# Reviewing a nanobody against tRNA 5-hydroxyuridine methyltransferase

A tyrosine at the end of a helix marks this site on the Bacillota tRNA 5-hydroxyuridine methyltransferase, meeting both the framework and CDR3 of the starting nanobody. All structures and outcomes here are computer predictions, not measurements.

Target sequence, possibly one domain of the protein: MEEYAKANAIPIAQPETMRFIEVLIKSTNAKKVLEIGSAIGYSAISMAMCGASVTTIERDENMLSVVRSNIKKYAFDKRIKVLAGDALSVVENLSGTFDFIFLDAAKGQYPEFLPHLLRLLKDGGILVSDNILYRGMVATDELAIRRKTTIIKRLRAYLDTLCHSDELTTAIVPIGDGAAVSVKKSSNRQ

Starting nanobody (VHH, 121 residues): EVQLLESGGGLVQPGGSLRLSCAASGFTGSPIILSWVRQAPGKGPEWVSGILPYTGSTYYADSVKGRFTISRDNSKNTLYLQMNSLRAEDTAVYYCARLVRGESGRNRIYRGQGTLVTVSS

A model of the two together, with the target as the first chain:
Amino acid sequence: MEEYAKANAIPIAQPETMRFIEVLIKSTNAKKVLEIGSAIGYSAISMAMCGASVTTIERDENMLSVVRSNIKKYAFDKRIKVLAGDALSVVENLSGTFDFIFLDAAKGQYPEFLPHLLRLLKDGGILVSDNILYRGMVATDELAIRRKTTIIKRLRAYLDTLCHSDELTTAIVPIGDGAAVSVKKSSNRQ
Amino acid sequence: EVQLLESGGGLVQPGGSLRLSCAASGFTGSPIILSWVRQAPGKGPEWVSGILPYTGSTYYADSVKGRFTISRDNSKNTLYLQMNSLRAEDTAVYYCARLVRGESGRNRIYRGQGTLVTVSS
């Protein structure tokens, strides 16, 4: 599957990343999950099978009814909620809180998502930001290519914000293509 | 043309066991997620169990944990559900379901015709 996905440029999370997410969801008993990446993809269904209620986003209006019909066909309609629209616009206007947020969107947009994700994450909740090492380019300039420089700069800024935030406790985990794991601090938690 | 064919259903007494099979044919893409879904008479569908072929991880609804085991045989393209300690509330039509990566990059979900399991004294 990994070689098939890479050969076809299919954007699925690495196997070790999905196992890591499973451990996090189960160990924290996370119930409400926000997934930012692709609607009704591998990660959303995988997290729903762990027992979570998953909110994900589909921007293709023509596909929305098809996606919802397929969810109902497999009895996932009570476990996966699909919101219509552009992911950044949707999260900007979304209310409520989540126990767990999985960010696996376009890497250049991560800094723009962060303020909204912090608002949406409950105190003590977990944010996982996937593919943050970007095939090594974020960690070292010698792997960077010219047309990727803007994405790398934005990812480095994102990681700097995560690691130095007063609102988050963050670890960088070298699994898959790198993940940042952040826990939201609480002023009156526990 | 793709097919998912469930088999192994039947009548069984409470406390008994059954093994369901789901043979897949005609698929050009590899499965990403394999699942069992059931629908009891007069009720909506209920997800029962799933397996991620990619990681080998297995998952179960709370109502069946410890009693049911999902497994597969890649060489035969077959999904299994071993059902032990069956109860009357397990009576349902059982469907296998498969999430497959489509050629356009869109995932597609397929479900078979189902096999009836009746648990009755």
């Amino acid at each position: 599957m990994e070689e098939y996905a890479k050969a076809n440029a299919i954007p699925i999370a690495q196997p070790e990343t999905m196992r890591f997410i499973e451990v996090l969801i189960k160990s924290t008993n996370a119930k409400k999950v926000l997934e930012i990446g692709s609607a009704i993809g591998y990660s959303a269904i995988s997290m729903a099978m762990c027992g979570a209620s998953v909110t994900t986003i589909e921007r293709d209006e023509n596909m929305l009814s098809v996606v919802r019909s397929n969810i109902k066909k497999y009895a996932f309609d009570k476990r996966i909620k699909v919101l219509a629209g552009d992911a950044l616009s949707v999260v900007e206007n979304l209310s409520g809180t989540f126990d767990f947020i999985f960010l696996d969107a376009a890497k250049g947009q991560y800094p723009e998502f962060l303020p909204h994700l912090l608002r949406l994450l409950k105190d003590g909740g977990i944010l996982v930001s996937d593919n943050i090492l970007y095939r090594g380019m974020v960690a070292t300039d010698e792997l960077a290519i010219r047309r990727k420089t803007t994405i790398i700069k934005r990812l480095r800024a994102y990681l700097d914000t995560l690691c130095h935030s007063d609102e988050l406790t963050t670890a960088i985990v070298p699994i898959g293509d790198g993940a940042a794991v952040s826990v939201k601090k609480s002023s009156n938690r526990q | 043309e793709v097919q998912l064919l469930e088999s192994g259903g039947g009548l069984v007494q409470p406390g008994g066991s059954l093994r369901l099979s789901c043979a897949a044919s005609g698929f050009t893409g590899s499965p990403i997620i394999l699942s069992w879904v059931r629908q009891a008479p007069g009720k909506g569908p209920e997800w029962v169990s799933g397996i991620l072929p990619y990681t080998g991880s297995t998952y179960y609804a709370d109502s069946v944990k410890g009693r049911f085991t999902i497994s597969r045989d890649n060489s035969k393209n077959t999904l299994y559900l071993q059902m032990n300690s069956l109860r009357a509330e397990d009576t349902a039509v059982y469907y296998c379901a498969r999430l497959v990566r489509g050629e356009s990059g869109r995932n597609r979900i397929y479900r078979g015709q189902g096999t009836l399991v009746t648990v009755s004294s």

Numbering runs sequentially along each chain rather than by an antibody scheme. The tyrosine is target Y74, contacted by binder V37, A97 and I109. Nearby, target Y42, I45 and M49 offer a nonpolar surface to CDR1 and CDR2, while CDR2 also reaches the charged target residues R19 and E22. Each round alters the parent sequence, meaning the best design so far.

## Round 1: V100->T

With V100->T in place, predicted binding is about the same as for the parent sequence. Neither valine nor the similarly sized, more polar threonine keeps a lasting contact from this CDR3 position. The pose shifts, bringing binder I33 onto target Y74 and binder I109 onto target K73, but with no net benefit, so valine stays.

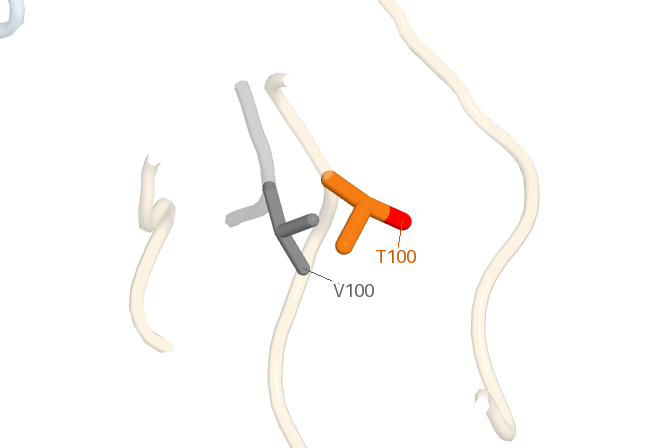
V100->T, with the old side chain gray and the new one orange; target residues, blue in close-ups, are too distant to appear here. In every panel, a dashed line is a polar contact in that particular model; the text follows the consensus of the predictions, so the two can differ.

## Round 2: I33->P

For the I33->P variant, computed affinity declines sharply. In the parent sequence, this CDR1 isoleucine lies against target Y42, I45 and M49; with proline, the binder cannot be placed reliably. Proline has less reach and restricts the backbone, either of which could spoil that hydrophobic fit. The change is dropped.

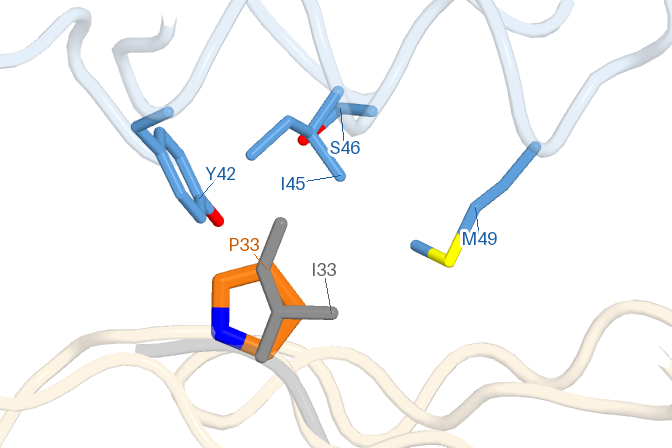
I33->P overlaid on the parent pose, beside target Y42, I45, S46 and M49.

## Round 3: I33->D + Y54->V

Judged against the parent sequence, I33->D + Y54->V confers greatly diminished predicted binding. No dependable pose emerges. Aspartate would bring a charge to the nonpolar patch beneath binder I33, while valine removes the CDR2 ring that rests on target P15 and Y42. Their effects cannot be separated, and neither is kept.

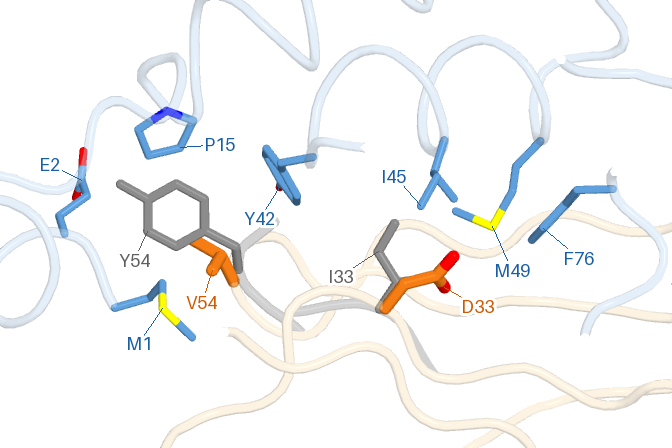
I33->D + Y54->V overlaid on the parent pose, with target residues including P15, Y42, I45 and M49.

## Round 4: S57->F

After S57->F, the binder is expected to bind more loosely. This CDR2 serine hydrogen-bonds to target E22, whereas phenylalanine contacts target V23 in a shifted pose. Binder L52 also leaves target S46, and binder T55 loses its backbone hydrogen bond to target R19. The new nonpolar contact apparently cannot repay these losses, and serine remains.

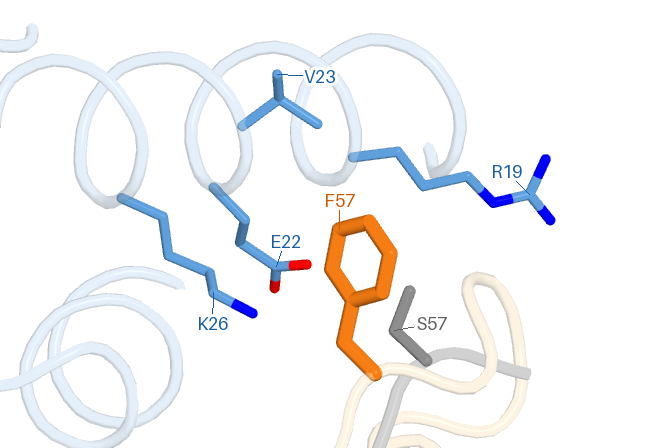
S57->F near target R19, E22, V23 and K26.

## Round 5: I33->E

Relative to the parent sequence, I33->E makes the modelled interaction far weaker. The packing against target Y42, I45 and M49 gives way to an uncertain pose. Burying a carboxylate without a compensating partner is costly, which plausibly explains why glutamate fares badly here. Isoleucine is retained.

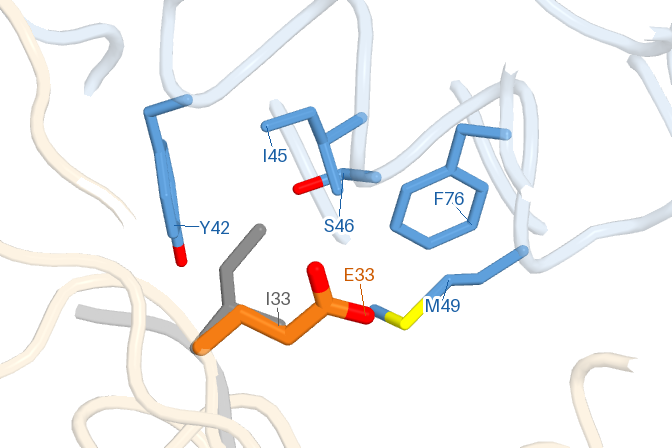
I33->E superimposed on the parent pose, among target Y42, I45, S46, M49 and F76.

## Round 6: I33->Y

Predicted affinity for the I33->Y variant goes down steeply. Again, no trustworthy arrangement replaces isoleucine's contacts with target Y42, I45 and M49. Tyrosine is uncharged but large and flat, so the substitutions together suggest that this patch selects for shape as well as nonpolar character. The parent sequence stands.

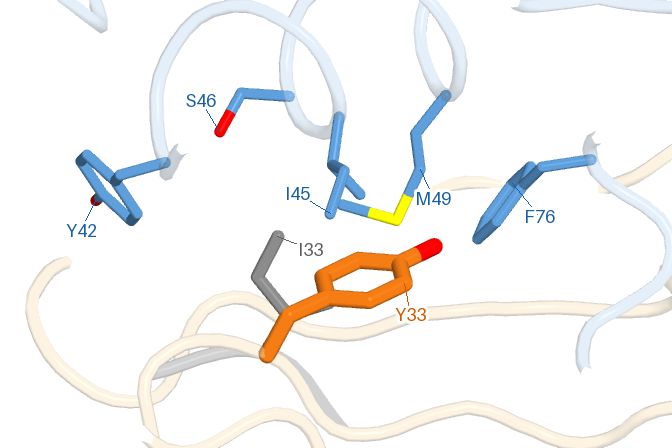
I33->Y set onto the parent pose, with target Y42, I45, S46, M49 and F76.

## Round 7: L52->F + R106->S

With L52->F + R106->S in place, predicted binding is stronger than for the parent sequence. In CDR2, phenylalanine keeps leucine's contacts with target S46 and M49 and exchanges Y42 for E22 and C50. In CDR3, serine meets target N8, whereas arginine lies against target M63.

As the pose shifts, binder I33, W47 and Y54 gain contacts with target Y74, A75 and R19, respectively, although binder T55 loses its backbone hydrogen bond to R19. The broader ring may fill the space between helices better, but neither change is tested alone. Both enter the parent sequence.

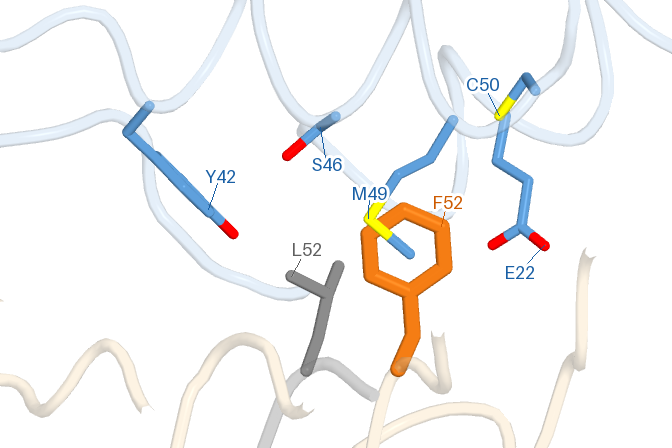
L52->F among target E22, Y42, S46, M49 and C50.

## Round 8: I33->Y + I109->L

For the I33->Y + I109->L variant, modelled affinity falls a long way. In the parent sequence, binder I33 now touches target Y42, I45, M49 and Y74, and I109 in CDR3 touches target N70, K73 and Y74. The variant has no reliable pose. Given round 6, the tyrosine could account for this, so little can be inferred about leucine. Both are discarded.

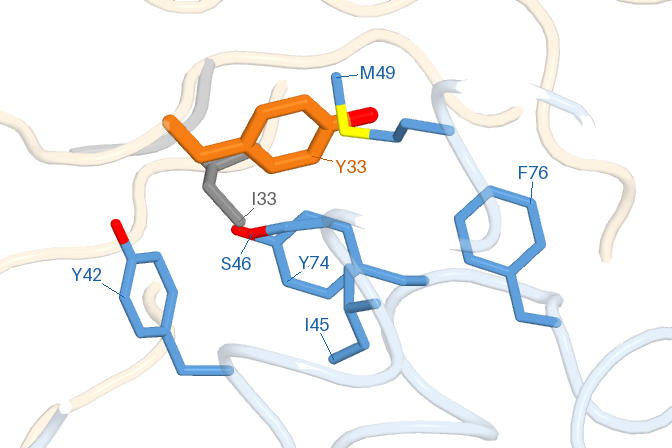
I33->Y overlaid on the parent pose, with target residues including Y42, I45, M49 and Y74.

## Round 9: N107->Y

Compared with the parent sequence, N107->Y confers diminished computed binding. This CDR3 asparagine rests on target I12 and I40, and its backbone hydrogen-bonds to that of target N8. Tyrosine keeps the packing and adds target Y42, but the hydrogen bond disappears, as does the contact between binder W47 and target A75. The ring may displace the loop, and it is not adopted.

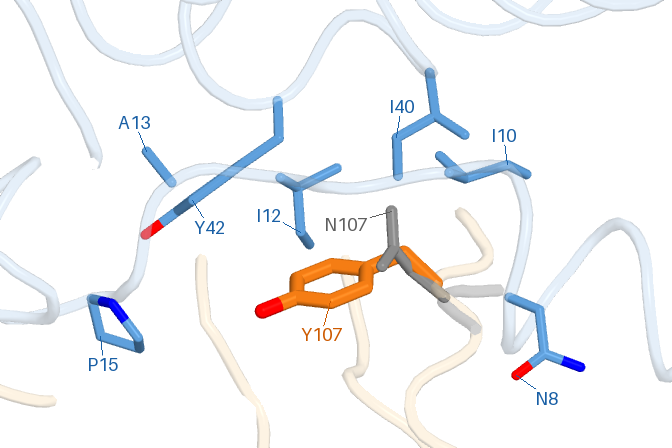
N107->Y with nearby target residues including N8, I12, I40 and Y42.

## Round 10: S57->K

After S57->K, the binder is predicted to hold the target more loosely. Lysine replaces the hydrogen bond to target E22 with a salt bridge, but also approaches the positive target K26. The pose moves, and among other rearrangements binder F52 leaves target E22 and C50 for Y42. Repulsion may contribute, though this and round 4 together suggest that larger side chains fit poorly here. Serine stays.

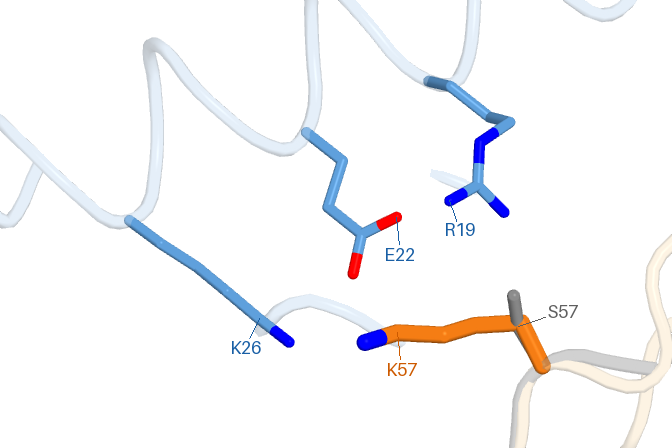
S57->K beside target R19, E22 and K26, with the old binder laid onto the new pose.

## Round 11: R101->G

Relative to the parent sequence, R101->G weakens the predicted interaction. This CDR3 arginine only grazes target I12, A13, Q14 and P15, and glycine makes no persistent contact. The pose shifts and binder F52 loses target C50. Such light contacts hardly explain the decline, although glycine's flexibility may unsettle the loop. Arginine is kept.

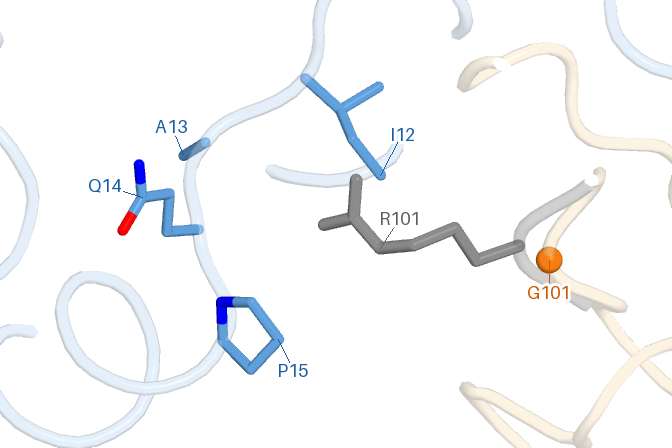
R101->G alongside target I12, A13, Q14 and P15.

## Round 12: Y54->E + I109->L

Predicted affinity for the Y54->E + I109->L variant drops sharply. Binder Y54 lies on target P15 and R19 in the parent sequence, and binder I109 on target N70, K73 and Y74, but the variant cannot be positioned with confidence. Losing the aromatic surface or moving the aliphatic branch could be responsible. Neither change is isolated, and neither goes forward.

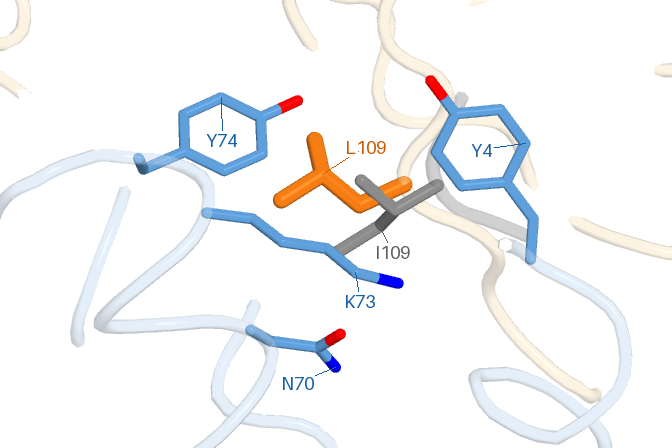
I109->L superimposed on the parent pose, near target Y4, N70, K73 and Y74.

## Round 13: I109->V

With I109->V in place, modelled binding is stronger than for the parent sequence. Valine preserves the packing against target N70, K73 and Y74 and adds backbone hydrogen bonds to N70 and K73. Binder L99 gains target Y74, while binder W47 loses target A75. Removing a carbon while keeping the beta branch probably lets CDR3 settle closer to the helix. V109 joins the parent sequence.

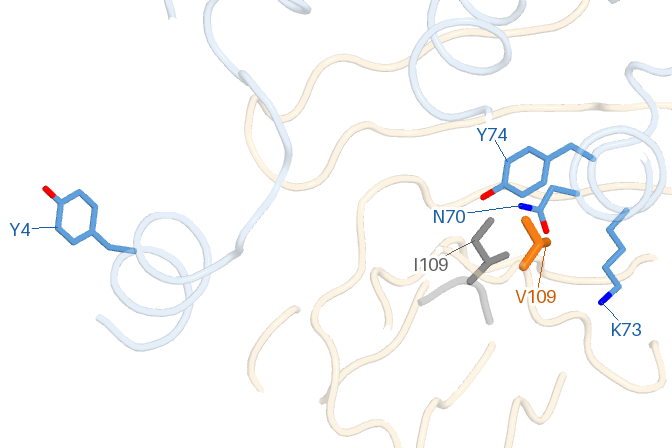
I109->V beside target Y4, N70, K73 and Y74.

## Round 14: L34->V + Y59->F

For the L34->V + Y59->F variant, computed affinity declines. Binder position 34 in CDR1 only brushes target Y74 with either side chain. In CDR2, F59 keeps tyrosine's packing against target E22, K26, M49 and C50 but loses the hydrogen bond to E22. The missing hydroxyl is the likelier cause, though the pairing leaves that unproven. Both changes are dropped.

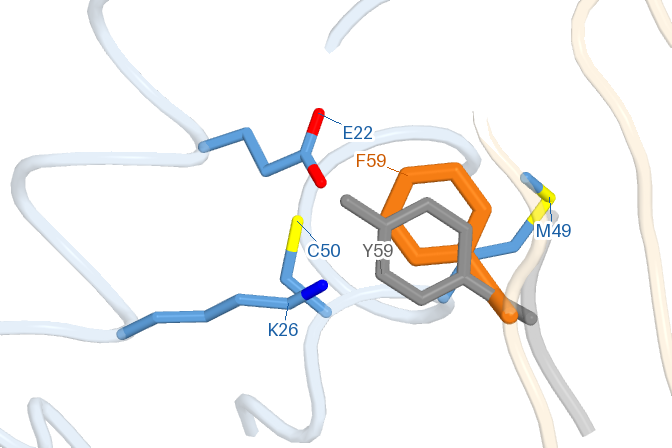
Y59->F against target E22, K26, M49 and C50.

## Round 15: V109->P

Judged against the parent sequence, V109->P reduces predicted binding. Proline still touches target N70 and K73, but loses the backbone hydrogen bonds to them and the contact with target Y74. Its ring removes the amide hydrogen and constrains the chain, which probably prevents valine's close approach. Valine remains.

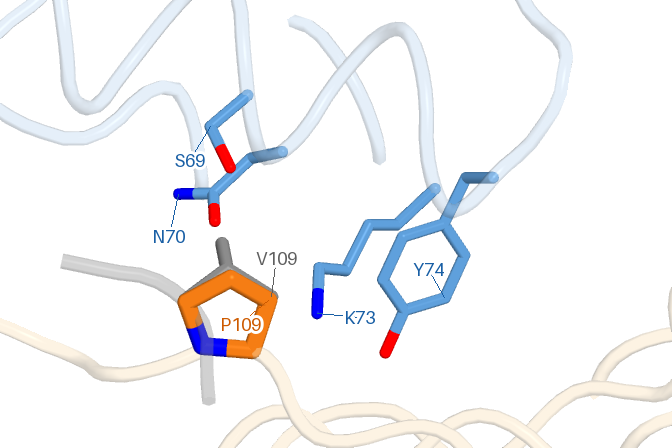
V109->P near target S69, N70, K73 and Y74.

## Round 16: I51->R + T55->S

After I51->R + T55->S, the binder is expected to bind tighter. Both positions lie in CDR2. Residue 51 scarcely reaches target M49 before or after, while S55 keeps threonine's contact with target R19 and adds a hydrogen bond to target E22. Binder Y54 also gains target M18. The new bond is a plausible explanation, but an indirect effect of arginine cannot be excluded. Both changes are carried forward.

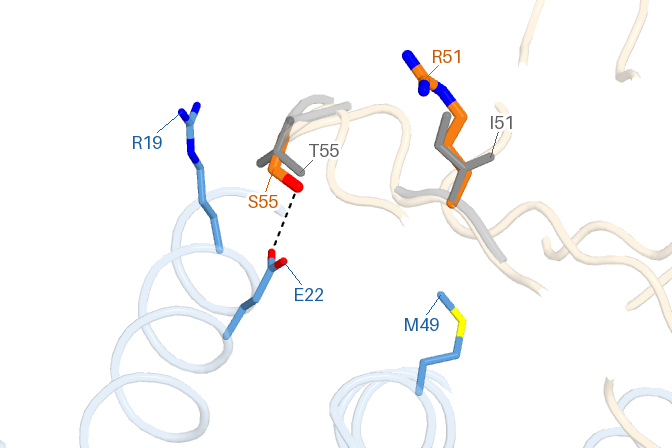
I51->R + T55->S with target R19, E22 and M49, the old binder laid onto the new pose.

## Round 17: I32->W + Y59->L

Relative to the parent sequence, I32->W + Y59->L makes the computed interaction much weaker. In CDR1, tryptophan keeps the contact with target Y42 and adds P15. Binder L59 retains target M49 and C50 but loses the packing against E22 and K26 and the hydrogen bond to E22. This fits a need for both tyrosine's ring and its hydroxyl, although tryptophan's bulk may also cost something. Neither is kept.

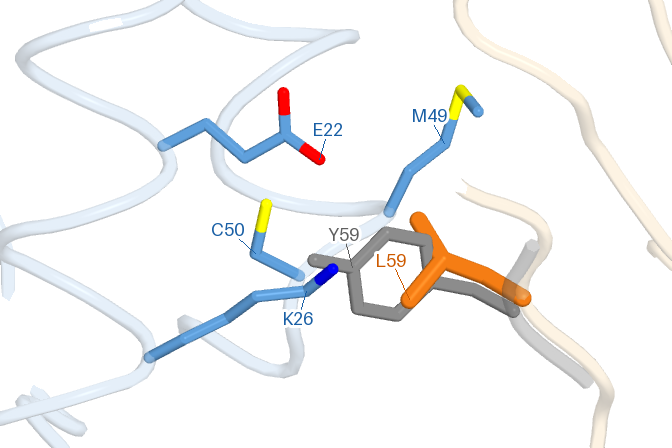
Y59->L beside target E22, K26, M49 and C50.

## Round 18: S106->R + V109->F

Predicted affinity for the S106->R + V109->F variant goes down. Binder S106 skims target I10, whereas arginine finds no stable partner. Binder F109 keeps target N70 and Y74 and reaches I45, but gives up K73 and valine's backbone hydrogen bonds. Binder I33 loses target S46 and its backbone hydrogen bond to target Y74, and binder A97 leaves Y74 too. The large ring may wedge this region apart, though its effect is not isolated. The parent sequence is unchanged.

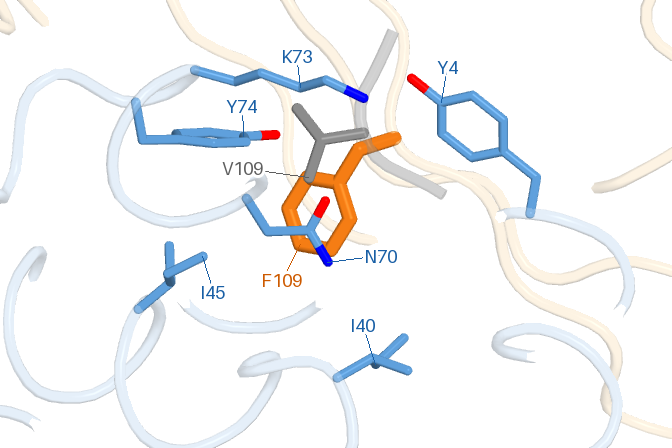
V109->F among target Y4, I40, I45, N70, K73 and Y74.

## The resulting design: I51->R + L52->F + T55->S + R106->S + I109->V

The best design overall comes from round 16 and includes the changes of rounds 7 and 13. Its predicted binding is far stronger than that of the starting nanobody, and its interface is modelled with confidence.

Final sequence: EVQLLESGGGLVQPGGSLRLSCAASGFTGSPIILSWVRQAPGKGPEWVSGRFPYSGSTYYADSVKGRFTISRDNSKNTLYLQMNSLRAEDTAVYYCARLVRGESGSNRVYRGQGTLVTVSS

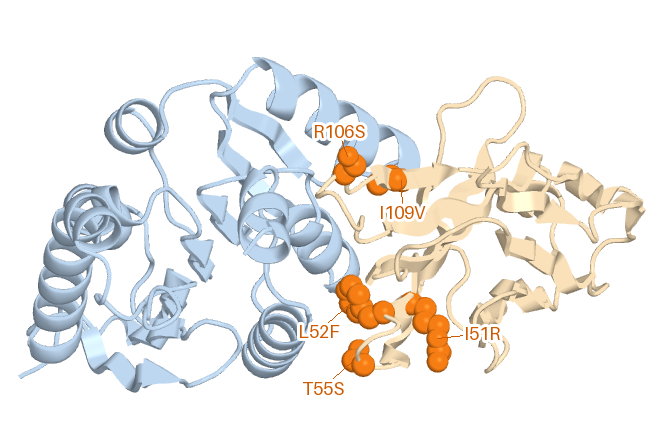
The whole final complex, with the target pale blue, the binder pale orange and the side chains that differ from the start as orange spheres.

## What this target wants from a binder

At the hydrophobic centre, the predictions favor isoleucine at binder position 33, against target Y42, I45, M49 and Y74. Every variant with proline, an acid or tyrosine there fares far worse. Binder I32 and F52 extend this packing, and framework V37, P45 and W47 cover target Y74, A75 and F76, though those framework positions are never varied.

Around target E22, they favor neutral hydrogen-bond donors: small serines at binder 55 and 57, and a tyrosine at 59 whose ring also covers target M49 and C50. Binder Y54 lies over target P15, M18 and R19. The evidence for positions 52, 54, 55 and 59 comes from paired changes, so it is less certain than that for 57, where phenylalanine and lysine each lower predicted affinity.

Along target N70, K73 and Y74, they favor a compact valine at binder 109 with its backbone free to hydrogen-bond. Proline is best avoided there, and probably a large ring too, as are glycine at binder 101 and tyrosine at 107. Across the site, the predictions favor a close fit that preserves hydrogen bonds over added bulk that reaches a new neighbour at their expense.